The target is the glycosyl transferase family 28 C-terminal domain-containing protein from Heteroscleromorpha.

Target sequence: MSKKSVLVVVGTTKFEDLIKAVSEKRFQKLLFSKGYTHLNIQIGHGEYTPANSESGSGREEGLIVDWFRFKPTLASDMTEASLIISHGGSGTIFESLSLRKALIVVINETLMNNHQTELASRLAKDGHLVYTFSKSLYETIETLDPGTLKPYEQGQPSLFADHLDKLMGFNGDKTD

Starting antibody Fv, with VH and VL each numbered sequentially: VH: EVQLVESGGGLVQPKGSLKLSCAASGFTFSFSLMNWVRQAPGKGLEWVARIVNELNGLVTYYADSVKDRFTISRDDSQSMLYLQMNNLKTEDTAMYYCVRNPFKYWGQGTSVTVSS VL: DIQMTQSPASLSASVGETVTITCRASGNIKNYLAWFQQKQGKSPQLLVYNANILADGVPSRFSGSGSGTQYSLKINSLQPEDFGSYYCQHYSTLPITFGGGTKLEIK

A model of the two together, with the target as the first chain:
């Protein structure tokens, strides 16, 4: 089975609910049943650290699970990923869509306000990504298929221009 | 246990209308992607329509054969999926199935007959 | 739109035999392919998804294989309960389409 990885990105944030959700045995078994071979988890400033899969080291019977806090760049991890699960930092969204990656944005209700979720909501409405909550991430993965996601075209200037204006006017979010 | 129960099928004349319902239980319906699939008597399976969840804009998709005649909708508070079928044709005669993504969970179907 | 061409349309085999049903896609579906069994008067039941992953509760005598545009369902050591219709389905893009079906009759 060729490598098929999932990358979880939280940037410099603390997103314990997401990290706990992706660390659950039942979630990792779901990813494995969907054909994924690797799960790479950025925990950022989080205190919760993932355990390896109950399938031992996540090798021949299970998902290979690694975690880290920060890297100088995530560029190679994002290029390698087949699926990106993100806290919704604007940089992560734009890079994921530019690489034409399947993208799930998980709303962090403790840190986000209306301005930070507005981009993800608009892109989801256009079918370019899926956004959800930590408590519904399992069902989101269970129901996801490639036929419901449309490639993002970088020639959509009104949406892109609106986002840039908000970043310049609101001191931007602190992610990536 | 996931359950999907269709209702509302019956005999209807050409150019008539019919509304199908699907009651869902055993899963969080409001986060699901839902479909209708049909099967004409003695024939194969045909995907008809899909609706995504409200968080992702309730976007709908239709097969060309039913576009502009059928409307898929959902009521998340009641865990109900609907298919409004207008301007019915004899070729719409089929068993209609309610199906959740992934296509592991199917209802038992409800029969629609379009005949003069 | 991607079309699925399924063969054979009908197949007759004895208990204990091994049979293979094939599907050809009109374009690359990247292993986003499922197989279904439908017994007369019943709704379809998922057998295989992602081309080669067996659904929970499906006997190990069923297996899927293939890639790109060519896919197969293999049934080893046929049992009396295996008769019925079989359909392939792609879900790589919309519209989702099904193969024309294979009616498997067991003598």
């Amino acid at each position: 089975m060729s490598k098929k990885s999932v990358l979880v990105v939280v940037g410099t944030t603390k997103f314990e609910d997401l990290i706990k959700a992706v660390s659950e045995k039942r979630f990792q078994k779901l990813l494995f049943s969907k054909g994924y071979t690797h799960l790479n988890i950025q925990i950022g400033h989080g205190e919760y650290t993932p355990a390896n899969s109950e399938s031992g080291s996540g090798r021949e019977e299970g998902l290979i699970v690694d975690w880290f806090r920060f890297k100088p760049t995530l560029a190679s991890d994002m290029t390698e990923a087949s699926l990106i699960i993100s806290h919704g930092g604007s940089g992560t969204i734009f890079e994921s869509l530019s690489l034409r990656k399947a993208l799930i944005v998980v709303i962090n209700e403790t840190l986000m306000n209306n301005h930070q979720t507005e981009l993800a909501s608009r892109l989801a409405k256009d079918g370019h990504l899926v956004y959800t909550f930590s408590k519904s991430l399992y069902e989101t993965i269970e129901t996801l298929d490639p036929g419901t996601l449309k490639p993002y075209e970088q020639g959509q200037p009104s949406l892109f221009a609106d986002h840039l204006d908000k970043l310049m006017g609101f001191n931007g979010d602190k992610t990536d | 246990e996931v359950q999907l129960v269709e209702s509302g099928g019956g005999l209807v004349q050409p150019k008539g209308s019919l509304k199908l319902s699907c009651a869902a239980s055993g899963f969080t319906f409001s986060f699901s992607l839902m479909n209708w699939v049909r099967q004409a008597p003695g024939k194969g399976l045909e995907w008809v329509a899909r609706i995504v969840n409200e968080l992702n804009g309730l976007v709908t998709y239709y097969a060309d054969s039913v576009k502009d005649r059928f409307t898929i909708s959902r009521d998340d508070s009641q865990s109900m999926l609907y298919l409004q079928m207008n301007n019915l044709k004899t070729e719409d005669t089929a068993m209609y199935y309610c199906v959740r993504n992934p296509f592991k969970y199917w209802g038992q179907g409800t029969s629609v007959t379009v005949s003069s | 739109d991607i079309q699925m061409t399924q063969s054979p349309a009908s197949l007759s085999a004895s208990v204990g035999e091994t049979v293979t049903i094939t599907c050809r896609a009109s374009g690359n579906i990247k292993n986003y392919l499922a197989w279904f069994q439908q017994k007369q008067g019943k709704s379809p039941q998922l057998l295989v998804y992602n081309a080669n992953i067996l659904a929970d509760g499906v006997p190990s005598r069923f297996s899927g294989s293939g890639s790109g545009t060519q896919y197969s369902l293999k049934i080893n050591s046929l049992q009396p309960e295996d008769f019925g219709s079989y359909y392939c389905q792609h879900y790589s893009t919309l519209p989702i389409t099904f193969g024309g079906g294979t009616k498997l009759e067991i003598k």

Nothing here is measured: all structures and binding effects are computational predictions.

Say we engineer VH L55→F and VL Y32→W into the binder. Gain, loss, or no real change in binding?

Prediction: A large loss, so the starting design stays the running best. VH L55 in CDR-H2 lies against target Y131, T132 and F133, while VL Y32 in CDR-L1 rests on target P146. The variant cannot be placed reliably on the target. Both side chains grow, so crowding is plausible, but neither can be singled out.

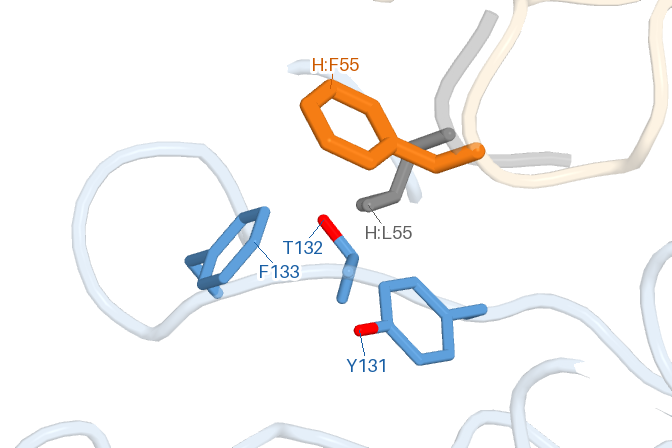
VH L55→F beside target Y131, T132 and F133, with the old side chain gray, the new one orange and target residues blue. Here and below, any dashes link polar atoms that lie close in one sampled model; only those that persist from model to model count as bonds in the text.

Is the variant with VL N50→D and VL L94→F a stronger or weaker binder than the running best?

Prediction: Much weaker. VL N50 in CDR-L2 hydrogen-bonds to the backbone of target K34, and VL L94 in CDR-L3 sits against target G147. No dependable binding geometry emerges after the substitutions. Aspartate lacks asparagine's side-chain hydrogen-bond donor, which may matter here, though the added ring could also contribute.

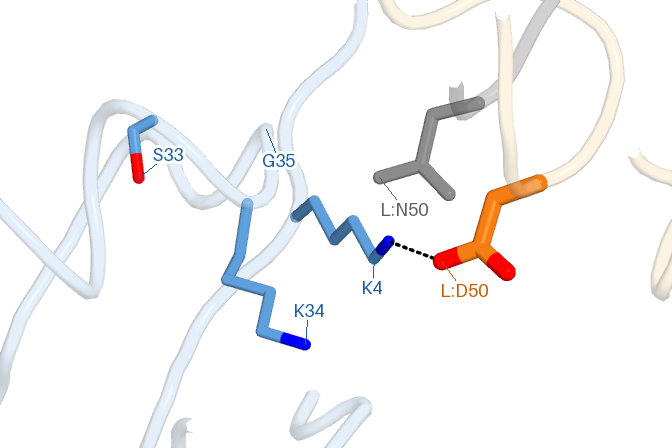
VL N50→D near target K4, S33, K34 and G35.

Can I order VH L33→I with VL Y91→S without worrying about losing binding?

Prediction: Yes, binding should improve, and both substitutions carry forward. In CDR-H1, VH L33 only grazes the target, whereas VH I33 nestles against the helical target residue T143 and makes a backbone hydrogen bond to it. VL position 91 in CDR-L3 has only faint contacts before and after. Elsewhere, VH F31 gains packing against target E139, and VH L55 and VH N101 add backbone hydrogen bonds to target Y131 and T143, respectively. Together, the substitutions may let the loops settle closer.

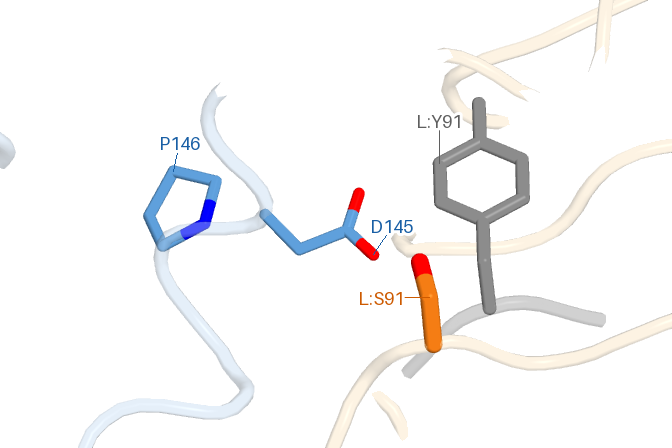
VL Y91→S near target D145 and P146.

What verdict describes the binding consequence of VH R50→S with VH V59→I?

Prediction: Decline, and a steep one. In CDR-H2, VH R50 forms a salt bridge with target D145 and VH V59 leans on target K125. The variant has no convincing bound arrangement. Short, neutral serine cannot replace the charge pair, a likely cause, although the isoleucine is not tested separately.

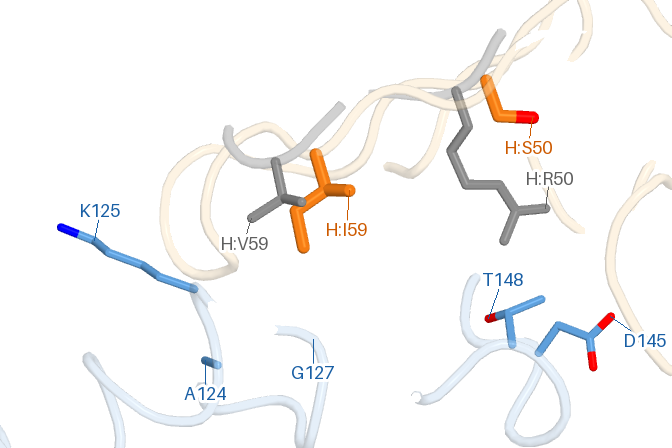
VH R50→S and VH V59→I with target A124, K125, D145 and T148.

What is the verdict on VH P102→K with VL S91→Y: tighter, looser, or the same binding?

Prediction: Far looser. VH P102 in CDR-H3 fits against target E142 and T143, while VL S91 skims target D145, G147 and T148. The new contacts are too uncertain to describe. Lysine might seem suited to this acidic patch, but losing proline's rigidity, restoring the bulky tyrosine, or both may disturb the fit.

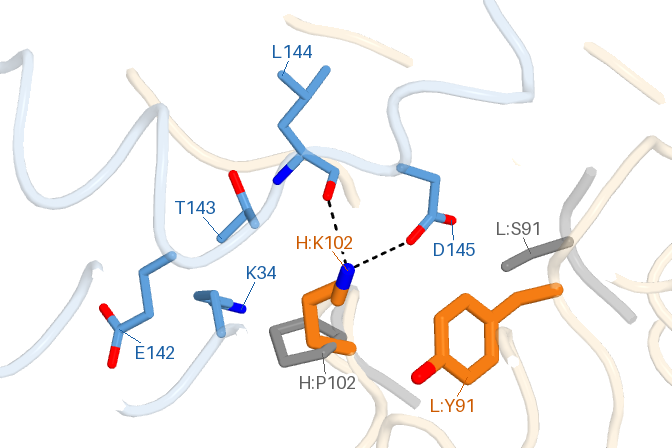
VH P102→K and VL S91→Y near target K34, E142, T143 and D145.

How would you summarise the effect of VL K30→R with VL I96→L?

Prediction: Enhanced binding, and both join the running best. VL K30 in CDR-L1 has no lasting target contact, but VL R30 hydrogen-bonds to the backbone of target G147. Arginine's reach and multiple donors plausibly suit a backbone carbonyl. In CDR-L3, VL I96 brushes target D145 and its replacement also brushes target T148. The hydrogen bond is the clearer change, but credit belongs to the pair.

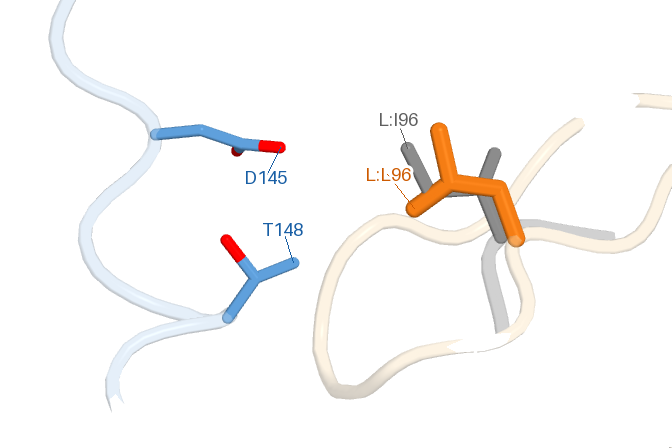
VL I96→L near target D145 and T148.

Suppose we introduce VH L55→V, VH P102→K and VL Y32→L. Gain, loss, or no real change?

Prediction: A large loss. In the running best, VH L55 covers target Y131 through F133, VL Y32 lies on target P146 and G147, and VH P102 makes only light contact. The variant finds no trustworthy placement. Smaller side chains may weaken both packing patches, and lysine may loosen CDR-H3.

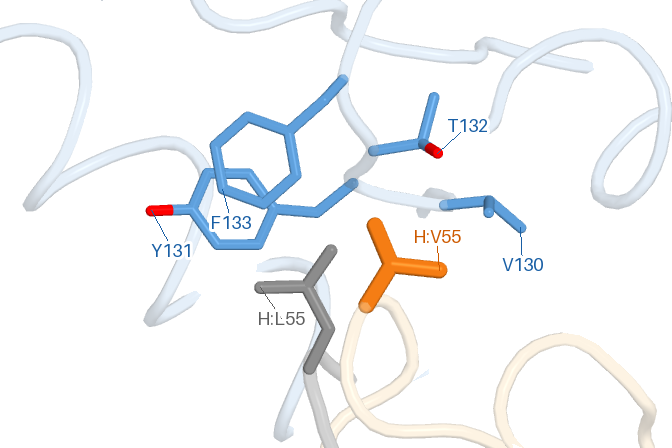
VH L55→V laid onto the earlier design's pose, beside target V130 through F133.

Does VH L55→Y with VH N56→T make a stronger or weaker binder than the running best?

Prediction: Much weaker. These CDR-H2 neighbours meet a target strand. VH L55 rests on target Y131 through F133, while VH N56 contacts target A124 and V130 and hydrogen-bonds to the target Y131 backbone. How the variant would sit is unclear. Threonine may be too short to keep that bond, and tyrosine may be too bulky next door.

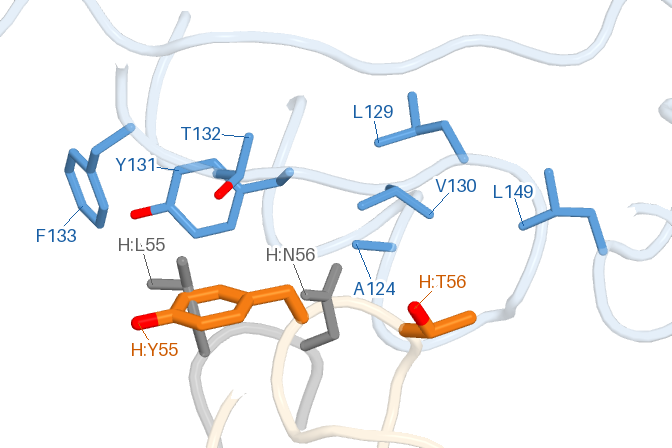
VH L55→Y and VH N56→T with target A124 and L129 through F133.

Can I order VH F31→L alone and expect to keep binding?

Prediction: Yes, binding should improve, and the leucine is kept. This CDR-H1 position lies against target S136 and E139 with either side chain, so the ring appears dispensable. In CDR-H3, VH N101 gains a hydrogen bond to target D145, and VH P102 takes over its packing against target T143. VL Y32 loses its packing against target P146. The gain belongs to this one substitution, perhaps through a small adjustment of the wider interface.

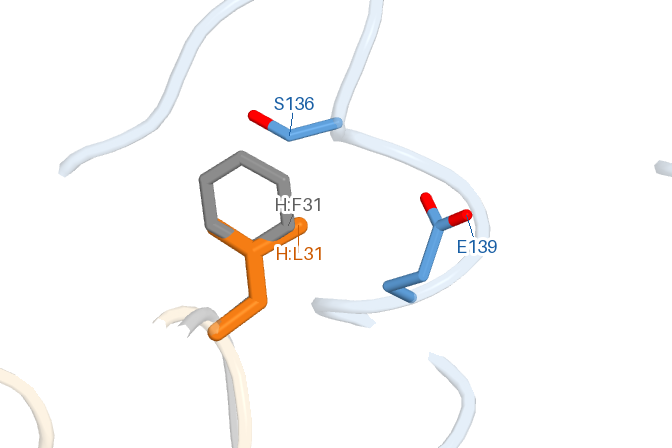
VH F31→L beside target S136 and E139.

What follows for binding from VH R50→N, VH L55→I and VL R30→P?

Prediction: Decline, by a wide margin. VH N50 gives up the salt bridge to target D145, and VL P30 gives up the hydrogen bond to target G147. VH I55 still meets target Y131 but no longer T132 or F133. Some CDR-H3 packing shifts around target E142 and T143, apparently without making up for three diminished sites.

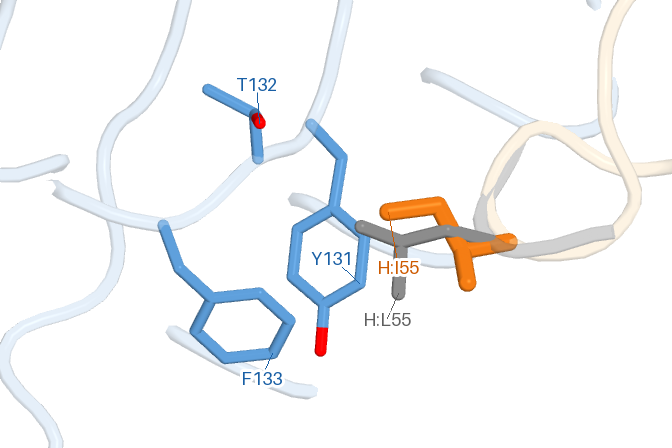
VH L55→I beside target Y131, T132 and F133.

Tighter, looser, or the same: what is the verdict on VH P102→H with VL S91→R?

Prediction: Far looser. VH position 102 trades packing against target T143 for a hydrogen bond to target D145, and VL R91 presses against that same aspartate, which serine only grazed. These contacts look useful and do not explain the drop. Crowding or altered loop shape is possible.

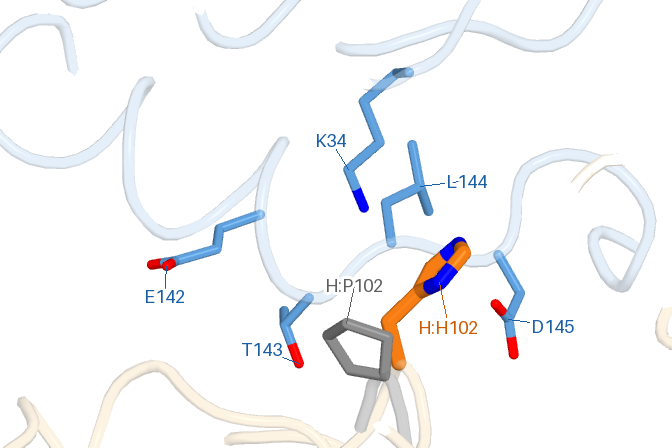
VH P102→H near target K34 and E142 through D145.

How would you sum up the effect of VL Y49→V, VL T93→G and VL L94→Y?

Prediction: Enhanced binding, and all three carry forward. At framework position VL 49, valine loses tyrosine's hydrogen bond to the backbone of target S33. In CDR-L3, VL G93 stays marginal to the interface, and VL Y94 rests on target T148 as leucine did. VL Y32 regains packing against target P146 and VL I53 gains it against target G35, while VH P102 loses it at target T143. The benefit may come from reseating VL, with no single substitution shown to be responsible.

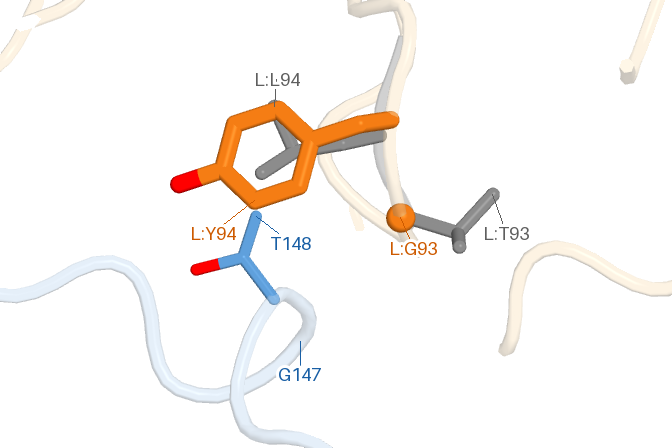
VL T93→G and VL L94→Y beside target G147 and T148.

Say we build in VH L55→T and VL V49→L. Gain, loss, or no real change?

Prediction: No real change, so neither is kept. VH T55 loses leucine's packing against target F133 but lies against target Y131, with a backbone hydrogen bond to it. VL L49 reaches target K34, where valine only brushed target S33, and VL S91 settles against target D145. Gains and losses may cancel.

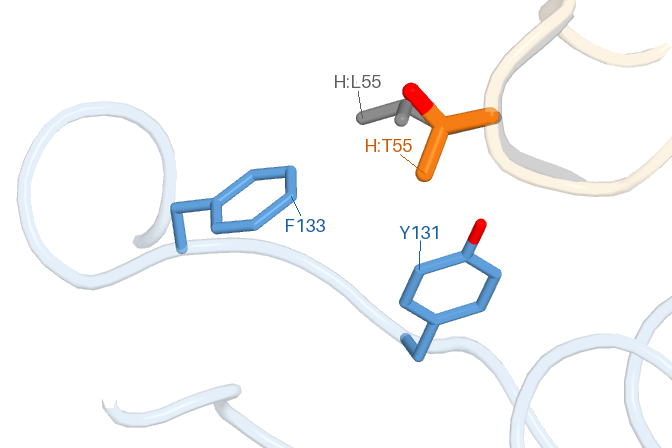
VH L55→T beside target Y131 and F133.

Is the VH S32→P variant a stronger or weaker binder than the running best?

Prediction: Neither, it is about on par, and serine stays. Both residues make only glancing contact with target T143, and added packing between VL S91 and target D145 brings no clear benefit. This CDR-H1 position appears to tolerate proline's constrained backbone.

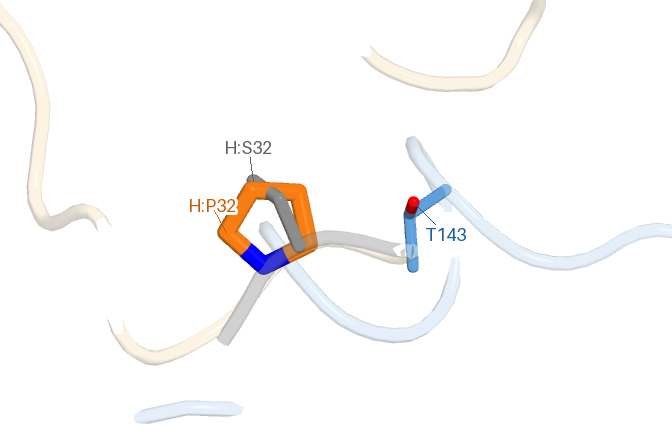
VH S32→P near target T143.

Can I order VL S92→L without fear of losing binding?

Prediction: Yes, binding should hold steady, though the running best is unchanged. In CDR-L3, leucine sits against target G147, which serine scarcely reached, but VL R30 loses its hydrogen bond to that glycine. One contact seems to replace the other.

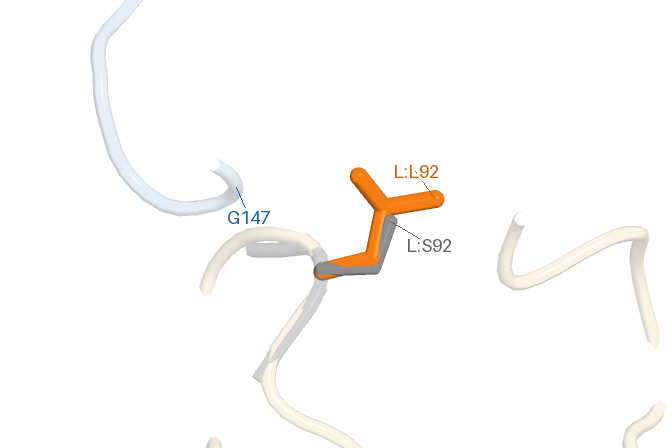
VL S92→L beside target G147.

Which verdict captures the binding consequence of VH N101→V with VL S91→L?

Prediction: None, and the pair is not adopted. VH V101 keeps a backbone hydrogen bond to target T143 and adds packing there, but lacks asparagine's side-chain bonds to target T143 and D145. VL L91 touches the target as lightly as serine did. Nonpolar contact may offset the missing polar bonds.

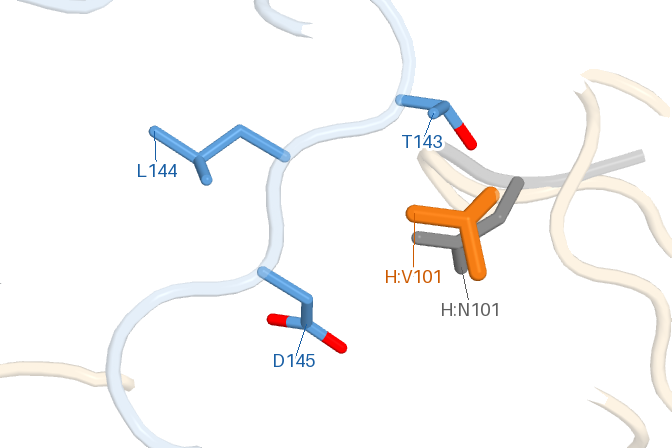
VH N101→V with target T143, L144 and D145.

What is the verdict on VH L31→M, VH P102→V and VL L96→F: tighter, looser, or the same?

Prediction: Far looser. VH M31 keeps target S136 but loses E139, which VH T28 picks up. VH position 102 shifts from target E142 to D145, VL F96 firms up a faint contact with target T148, and VH V59 loses its packing against target K125. These exchanges do not clearly explain so large a drop, although proline is again among the residues replaced.

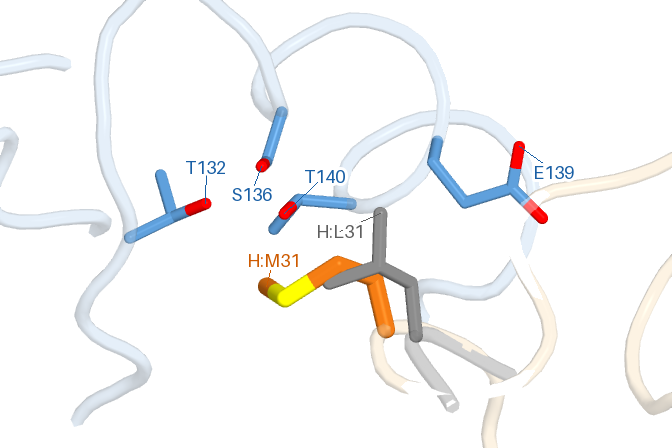
VH L31→M near target T132, S136, E139 and T140.

The overall best carries VH F31→L and L33→I, with VL K30→R, Y49→V, Y91→S, T93→G, L94→Y and I96→L. It is predicted to bind far better than the starting design, and its interface is modelled with confidence.

Final sequence: VH: EVQLVESGGGLVQPKGSLKLSCAASGFTFSLSIMNWVRQAPGKGLEWVARIVNELNGLVTYYADSVKDRFTISRDDSQSMLYLQMNNLKTEDTAMYYCVRNPFKYWGQGTSVTVSS VL: DIQMTQSPASLSASVGETVTITCRASGNIRNYLAWFQQKQGKSPQLLVVNANILADGVPSRFSGSGSGTQYSLKINSLQPEDFGSYYCQHSSGYPLTFGGGTKLEIK

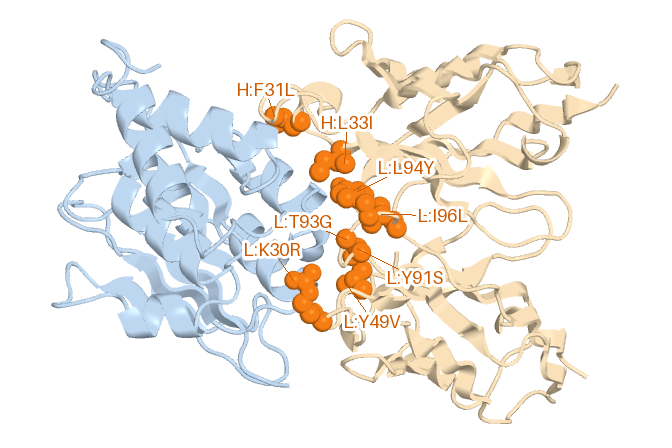
The whole final complex, with the target pale blue, the binder pale orange and side chains that differ from the start as orange spheres.

The predictions favor a binder centred on target E142 through T148. Arginines at VH 50 and VH 100 pair with target D145 and E142, respectively, while VH I33 and VH N101 hold target T143. On VL, the favored set is arginine at 30 for the target G147 backbone, tyrosines at 32 and 94 against target P146 through T148, and asparagine at 50 for the target K34 backbone. Along the target V130 and Y131 strand, it is leucine at VH 55 and a hydrogen-bonding asparagine at VH 56. Leucine over phenylalanine at VH 31 is the only predicted gain traced to a single substitution.

The predictions also favor keeping VH P102, since every variant replacing it fares far worse. They argue against removing the VH R50 charge, putting aromatic rings at VH 55, or placing tyrosine or arginine at VL 91, although all these warnings rest on combined substitutions. Threonine at VH 55, valine at VH 101 and leucine at VL 91 are tolerated in the combinations tried, as are proline at VH 32 and leucine at VL 92 on their own, but none of those variants improves predicted binding.